The starting design is a nanobody that, as modelled, lies against a partly helical surface of the ribonuclease P protein component from Rippkaea orientalis. The reported gains, losses and ties are all computational estimates, as are the structures behind them. Residues are numbered sequentially along each chain, not by an antibody scheme.

Target sequence: MGLPKLNRLKSPREFQAVYQRGQRYQSDRLVLRVLWITDKTSNPAPTQFGIAISQKVSKKAVVRNRLKRQIKGAIRVLLPFIAPGAKIVISVRGNVSECQYEHFLRELKKLLIKAKIIYGHTREYFL

Starting nanobody sequence: DVQLVESGGGLVQPGGSLRLSCAASESISSLDFMAWYRQGPGEQRELVAVIRGSGRTYYADSVKGRFTISRDNAKNMVYLLMSNLRPEDTAVYYCNRLAEKPWGQGTQVTVSS

Predicted starting complex, target first:
């Protein structure tokens, strides 16, 4: 099952903007690039995600598609906790050949908190 | 390390209700993500529900509308209220801090007529 359409990056221009201007965060297996949209409306757009897995990770499309599905699954679990107003590109690093869904969920949770896309425990509690 | 102990499982008829409990060894107000997982016979462990300190939740599609996760910070407890139980809900249920090791022993839920 894929992400809701409103939460998908689709345009090559949007990916390029995130690569060029986004802040980079990394863990053992994931890299996030986060571009905040500076529009100050009272109703910012939902945060959008793109997943880019290089052929350097694997030349086999079936492997890259499995990794994309696992990362999309982790995003779906975290969507209720995600702040609006950002564009995010997720890629992988390191040895991901034996990674399972739970590895991606744990790392994505931590990175999104670090990037303030998900409020940390203390800040979340005060809201 | 925080210890989490599951309880409240048992045998229940289809359509019945059951409330699982998860006792924490320290204040859960300092713990953020809390979750219930389950593992059926011969199956992989699957996420069932998540709750944050704020009370915001997530539910797997298979349990939406039937299960309710909650937390009681004063009692250091997390609950899973299961309603309208079905045979496919038969599993060992685990409380966890969302994909953190180690896993506990869990509590068995069996839905059978």
């Amino acid at each position: 099952m894929g992400l809701p359409k409103l939460n998908r990056l689709k345009s090559p221009r949007e990916f390029q903007a995130v690569y060029q201007r986004g802040q980079r965060y990394q863990s053992d297996r994931l890299v996030l690039r986060v571009l905040w949209i500076t529009d100050k409306t009272s109703n910012p757009a939902p945060t959008q995600f793109g997943i880019a897995i290089s052929q350097k990770v694997s030349k086999k499309a079936v492997v890259r598609n499995r990794l994309k599905r696992q990362i999309k699954g982790a995003i779906r679990v975290l969507l209720p906790f995600i702040a609006p107003g950002a564009k995010i590109v997720i890629s992988v690093r390191g040895n991901v050949s034996e990674c399972q869904y739970e590895h991606f969920l744990r790392e994505l949770k931590k990175l999104l908190i670090k990037a303030k896309i998900i409020y940390g425990h203390t800040r979340e509690y005060f809201l | 390390d925080v210890q989490l102990v599951e309880s409240g499982g048992g045998l229940v008829q289809p359509g019945g209700s059951l409330r699982l409990s998860c006792a924490a060894s320290e204040s859960i107000s300092s713990l953020d993500f809390m979750a219930w997982y389950r593992q059926g016979p011969g199956e992989q462990r699957e996420l069932v529900a998540v709750i944050r300190g704020s009370g915001r939740t997530y539910y797997a599609d298979s349990v939406k509308g039937r299960f309710t996760i909650s937390r009681d910070n004063a009692k250091n407890m997390v609950y899973l209220l299961m309603s309208n139980l079905r045979p496919e809900d038969t599993a060992v249920y685990y409380c966890n801090r969302l994909a953190e090791k180690p896993w506990g022993q869990g509590t068995q839920v069996t839905v059978s007529s």

The binder's Phe33, Val50, Arg52, Arg56 and Tyr58 gather around the target's Phe81, while framework Leu47 and Asp61 meet the target's Val77 and Arg76. CDR1 rests on the target's His121, and both CDR2 arginines form salt bridges with the target's Glu124. In CDR3, Leu98, Ala99 and Glu100 follow the target helix bearing Glu102, Leu105, Arg106 and Lys109. This design is the first running best.

In the first round, with Tyr58Phe + Glu100Ile, predicted binding deteriorates. The binder's Tyr58 packs against the target's Val77, Pro80 and Phe81, and its Glu100 pairs with the target's Lys109. The variant, lacking a hydroxyl and a negative charge, cannot be placed reliably, and either loss could be responsible.

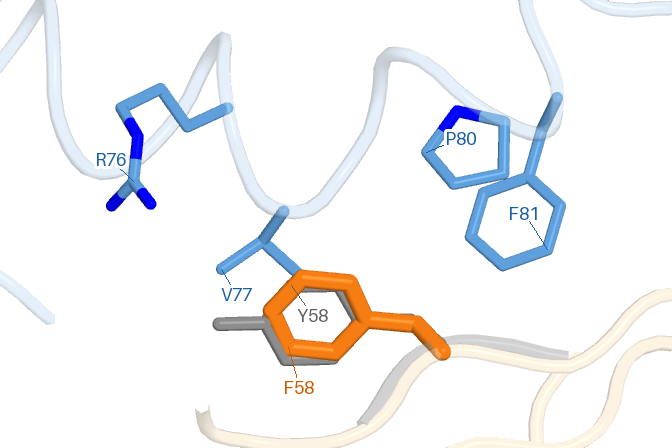
Tyr58Phe, overlaid on the earlier pose near the target's Arg76, Val77, Pro80 and Phe81, with the old side chain gray, the new one orange and target residues blue. Here and below, any dashes link polar atoms that lie close in one sampled model; only those that persist from model to model count as bonds in the text.

Here Leu31Phe + Tyr58Ile lowers predicted binding. The binder's Leu31 only grazes the target's His121, whereas Tyr58 lies on a hydrophobic patch. Isoleucine may cover that patch less well than a ring, but the pose is uncertain and the substitutions cannot be separated.

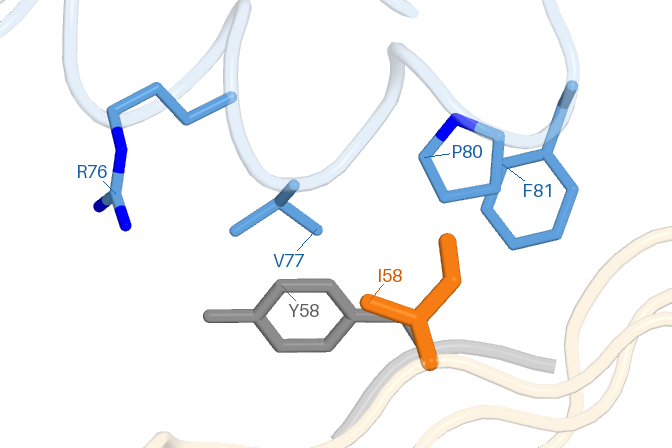
Tyr58Ile, overlaid on the earlier pose beside the target's Arg76, Val77, Pro80 and Phe81.

Computed affinity following Arg56Gln, with the running best as reference, decreases. The binder's arginine lies against the target's Phe81 and bridges to Glu124. Glutamine is shorter and uncharged, which may explain why no dependable pose emerges.

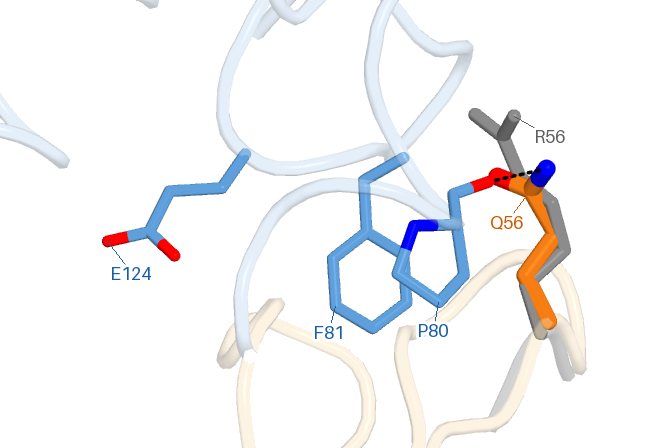
Arg56Gln with the target's Pro80, Phe81 and Glu124.

For the Asp32Ser variant, the modelled result is a large gain over the running best. The binder's Asp32 rests on the target's His121, while serine makes no lasting contact. Its neighbours engage instead, Leu31 with the target's Gly120 and His121, and Phe33 with Ile118. The binder loses Ser29's hydrogen bond to His121, along with Arg52's packing on Glu124 and Arg56's salt bridge to it. A small neutral residue perhaps lets CDR1 settle its hydrophobic side chains closer. Ser32 is carried forward.

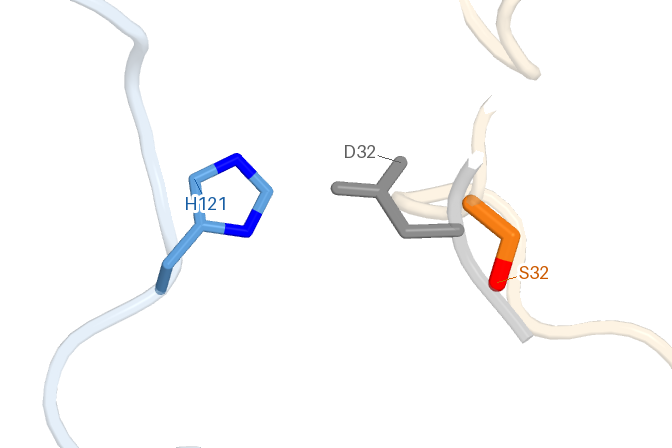
Asp32Ser beside the target's His121.

After Phe33Ile + Glu100Gln, the binder is expected to show a large loss in affinity. Its Phe33 spans the target's Leu78, Phe81, Lys109 and Ile118, a reach isoleucine probably lacks, and glutamine cannot keep Glu100's salt bridge to Lys109. The pose is unresolved, and either change may contribute.

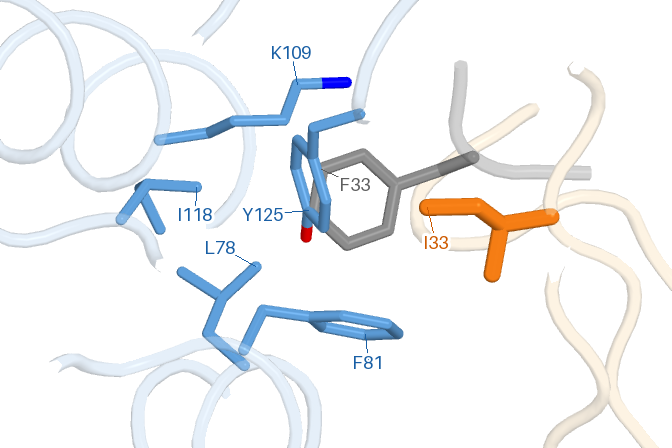
Phe33Ile among the target's Leu78, Phe81, Lys109, Ile118 and Tyr125.

With Ser54Gln, predicted binding improves. The binder's Ser54 by now has no stable partner, and the longer glutamine just brushes the target's Glu124 and Tyr125. Such faint contact hardly explains the gain. Gln54 joins Ser32 in the running best.

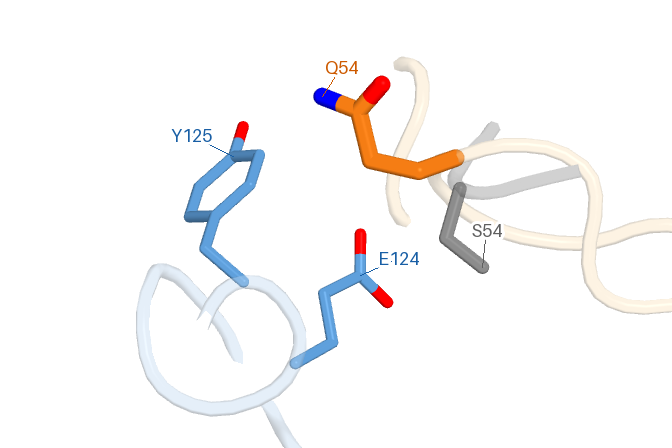
Ser54Gln near the target's Glu124 and Tyr125.

Here Leu98Asn sharply lowers computed binding. The binder's Leu98 packs on the target's Leu105, and its backbone hydrogen-bonds to Lys109. No trustworthy pose is found with asparagine, plausibly because a polar amide suits this nonpolar contact poorly.

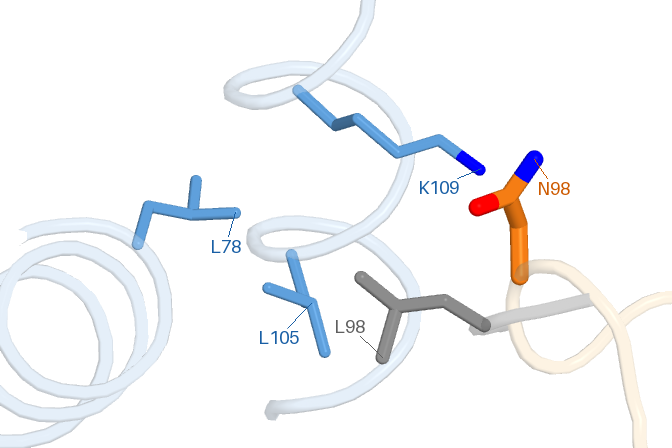
Leu98Asn, overlaid on the earlier pose beside the target's Leu78, Leu105 and Lys109.

Predicted affinity following Gln54Gly is roughly maintained. The light touch on the target's Glu124 and Tyr125 disappears, as does the salt bridge from the binder's Arg52 to Glu124. Neither appears essential, so glutamine's advantage over serine probably does not come from direct contact. The running best keeps Gln54.

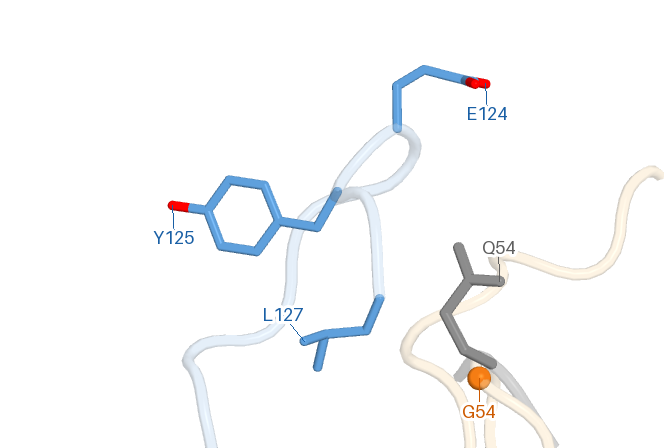
Gln54Gly near the target's Glu124, Tyr125 and Leu127.

For the Arg52Lys variant, the modelled result is near parity with the running best. The binder's arginine packs on the target's Phe81, hydrogen-bonds to the Tyr119 backbone and pairs with Glu124. Lysine gives up the polar links and packs on Phe81 and Ile118, suggesting that those links are dispensable or offset by the new packing. Arg52 is retained.

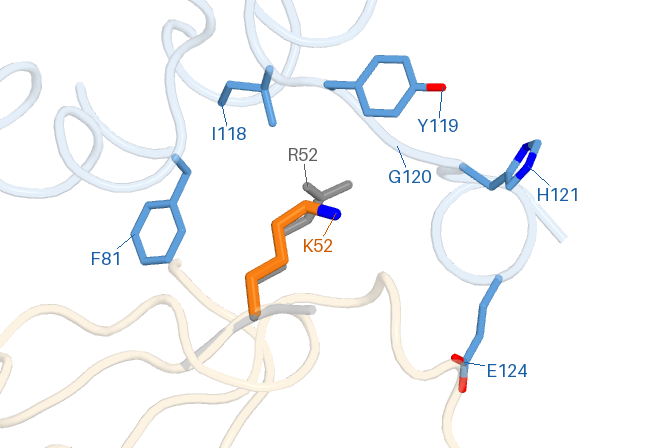
Arg52Lys with the target's Phe81, Ile118, Tyr119, Gly120, His121 and Glu124.

After Val50Ile + Tyr58Arg, the binder is expected to lose a great deal of affinity. Ile50 still meets the target's Phe81, and Arg58 covers Val77, Pro80 and Phe81, but brings a positive charge close to the target's Arg76. The binder's Asp61 and Arg52 lose their salt bridges, and new CDR3 contacts with the target's Arg106 and Lys109 do not compensate. Repulsion is a plausible cause, although the extra bulk at position 50 may also matter.

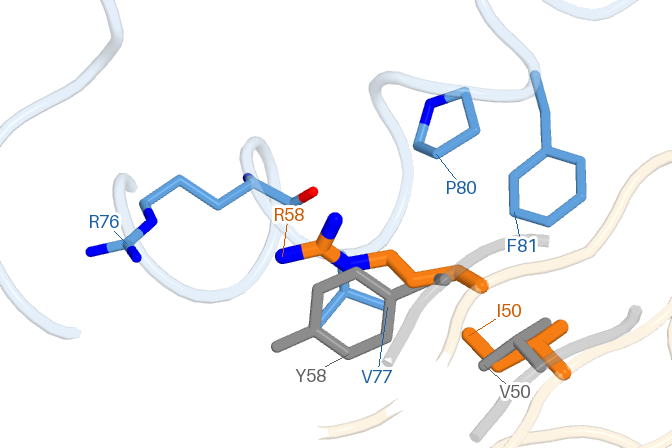
Val50Ile + Tyr58Arg with the target's Arg76, Val77, Pro80 and Phe81.

With Arg56Val, predicted binding deteriorates. In the running best, the binder's Arg56 lies on the target's Phe81 and hydrogen-bonds to the Pro80 backbone. Valine touches both but cannot make that bond, and the binder's Arg52 loses its bridge to Glu124. Since glutamine also fell short, the position seems to favor arginine's combination of length and polar tip.

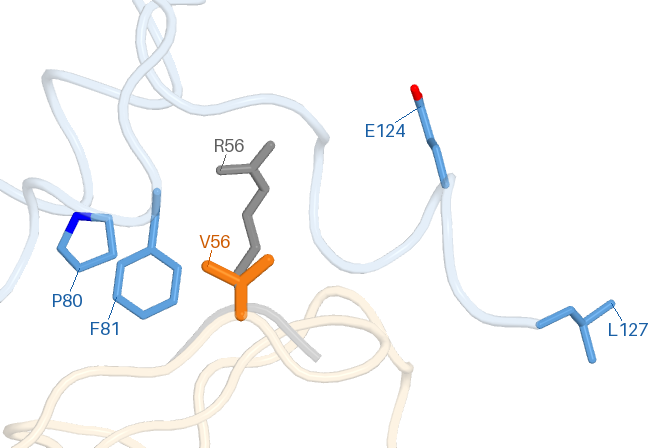
Arg56Val with the target's Pro80, Phe81, Glu124 and Leu127.

Here Leu98Ile lowers computed binding. Isoleucine packs on the target's Leu105 and Lys109, but the backbone hydrogen bond to Lys109 is lost, and the binder's Phe33 leaves the target's Leu78. Branching next to the backbone may disturb the fit, so hydrophobicity alone seems insufficient.

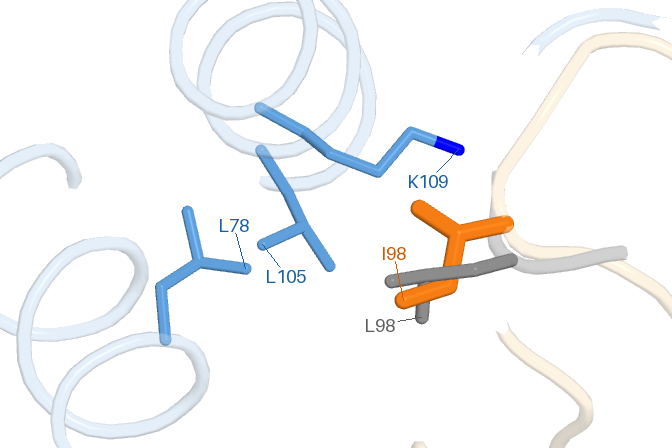
Leu98Ile beside the target's Leu78, Leu105 and Lys109.

Predicted affinity following Val50Leu decreases steeply. Both side chains contact the target's Phe81, yet with leucine the binder's Tyr58 and Asp61 part from the target's Arg76, and its Ala99 from Leu105. Losses so widely spread suggest that a larger residue at this central position shifts the whole binder, which would also fit the Ile50 result.

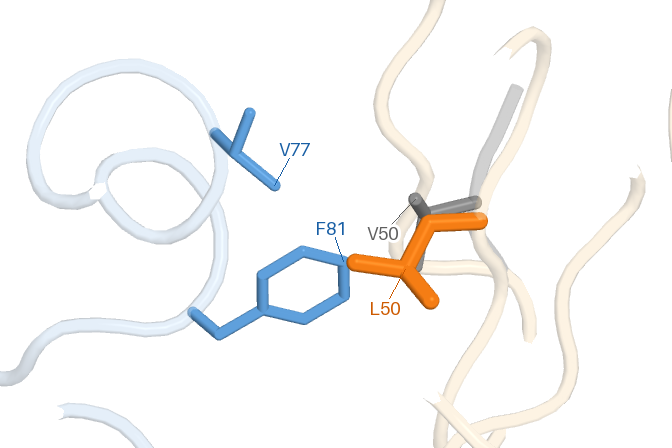
Val50Leu with the target's Val77 and Phe81.

For the Thr57Trp variant, the modelled result is a large loss relative to the running best. The binder's Thr57 scarcely reaches the target's Pro80 and Phe81, and the variant has no reliable pose. The contacts offer little explanation, though a bulky ring might displace the binder's adjacent Arg56 and Tyr58.

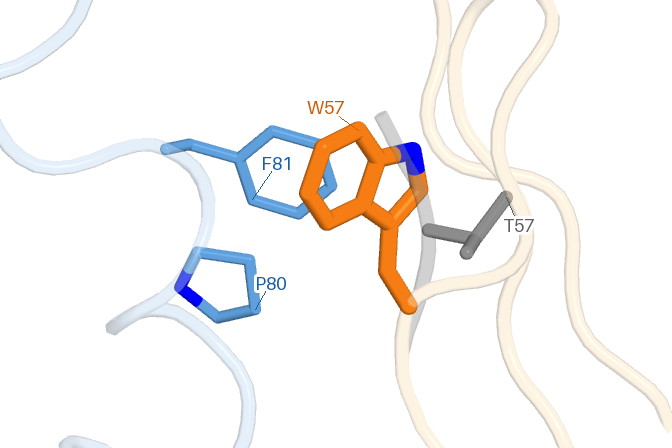
Thr57Trp near the target's Pro80 and Phe81.

After Arg52Phe + Glu100Trp, the binder is expected to show far weaker affinity. Aromatic rings replace charged partners of the target's Glu124 and Lys109, and the complex cannot be modelled with confidence. Lysine managed without the Glu124 bridge, so bulk at either site or the lost Lys109 pairing is the likelier cause.

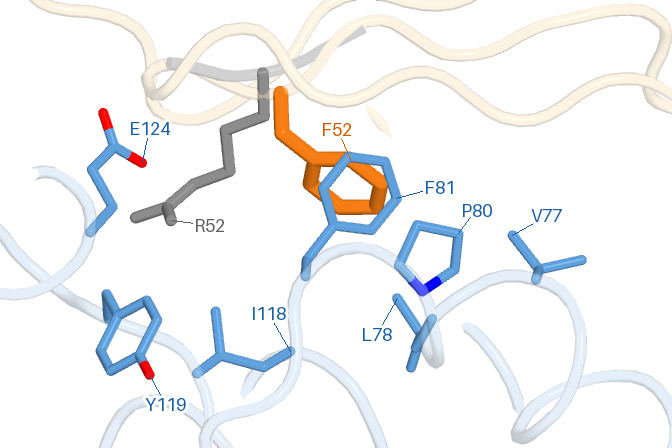
Arg52Phe, overlaid on the earlier pose among the target's Val77, Leu78, Pro80, Phe81, Ile118, Tyr119 and Glu124.

With Tyr58Phe + Leu98Phe, predicted binding deteriorates. The binder's Phe98 keeps the backbone hydrogen bond and spreads over the target's Val77, Leu78, Leu105 and Lys109, while Phe58 covers Val77, Pro80 and Phe81 but leaves Arg76. The binder's Phe33 loses Leu78, and its Asp61 loses Arg76. The larger ring at position 98 may crowd Phe33, although the missing hydroxyl at position 58 could also count.

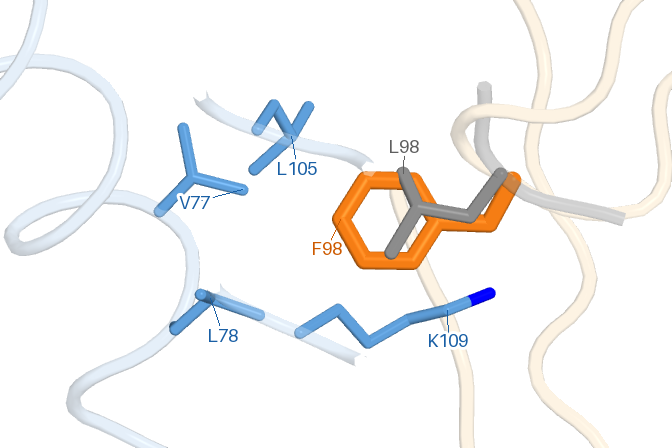
Leu98Phe among the target's Val77, Leu78, Leu105 and Lys109.

Here Leu31Phe + Tyr58Lys greatly lowers computed binding. The binder's Leu31 now packs on the target's His121, and Tyr58 on Arg76, Val77 and Phe81. Lysine would remove the ring and put a positive charge near Arg76, but without a credible pose, a contribution from Phe31 cannot be excluded.

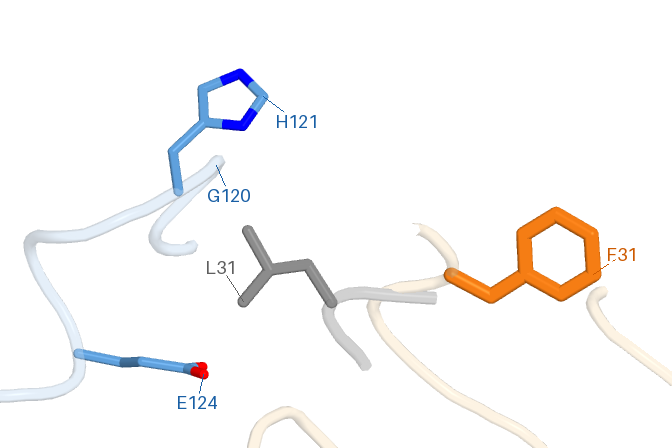
Leu31Phe, overlaid on the earlier pose near the target's Gly120, His121 and Glu124.

Predicted affinity following Phe33Val + Thr57Phe decreases markedly. Valine is probably too small to span the target's Leu78, Phe81, Lys109 and Ile118, and the binder's position 57 again receives a large ring. The pose is undetermined, and both changes resemble earlier unfavorable ones.

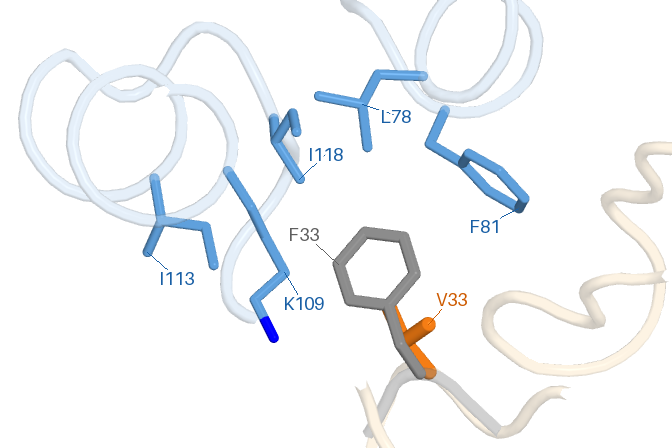
Phe33Val, overlaid on the earlier pose among the target's Leu78, Phe81, Lys109, Ile113 and Ile118.

For the Arg52Asn + Gly53Thr variant, the modelled result is a gain over the running best. Asn52 keeps the packing on the target's Phe81 without the links to Tyr119 and Glu124, and Thr53 makes no persistent contact where glycine grazed Glu124. The binder's Gln54, Arg56 and Tyr58 newly pack on the target's Gly120, Tyr119 and Pro80, respectively, while Tyr58 and Asp61 let go of Arg76. CDR2 appears to reseat itself, though neither substitution can be credited alone. Both are carried forward.

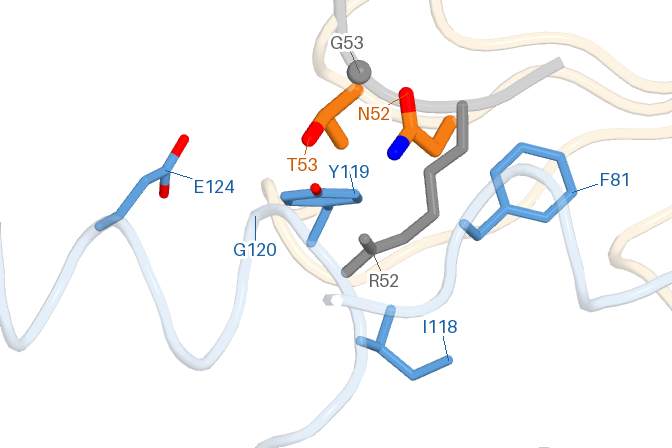
Arg52Asn + Gly53Thr with the target's Phe81, Ile118, Tyr119, Gly120 and Glu124.

The best design overall is Asp32Ser + Arg52Asn + Gly53Thr + Ser54Gln. It has a confidently modelled interface and is predicted to bind far better than the starting nanobody.

Final nanobody sequence: DVQLVESGGGLVQPGGSLRLSCAASESISSLSFMAWYRQGPGEQRELVAVINTQGRTYYADSVKGRFTISRDNAKNMVYLLMSNLRPEDTAVYYCNRLAEKPWGQGTQVTVSS

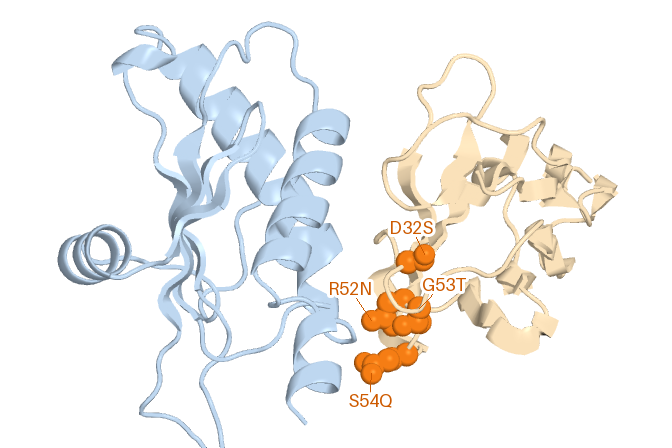
The whole final complex, with the target pale blue, the binder pale orange and side chains that differ from the start as orange spheres.

The predictions favor a binder that closely surrounds the target's Phe81 and extends over Val77, Pro80 and Ile118. Valine suits binder position 50, and arginine suits position 56, where it reaches the Pro80 backbone. Phe33 and Tyr58 appear worth keeping, although they were only changed alongside other residues. On the target's Leu105, Arg106 and Lys109, the preferred arrangement is Leu98 with its backbone hydrogen bond, supported by Ala99 and an acidic Glu100, the last also never varied alone.

At the margin, the predictions favor small, neutral serine at binder position 32, the Asn52 and Thr53 pair, and glutamine at position 54, where glycine did about as well. Salt bridges to the target's Glu124 and Arg76 appear expendable. The models argue against extra bulk at binder positions 50 and 57, against asparagine or isoleucine at position 98 and, more tentatively, against a smaller residue at position 33 or a positive charge at position 58, beside the target's Arg76.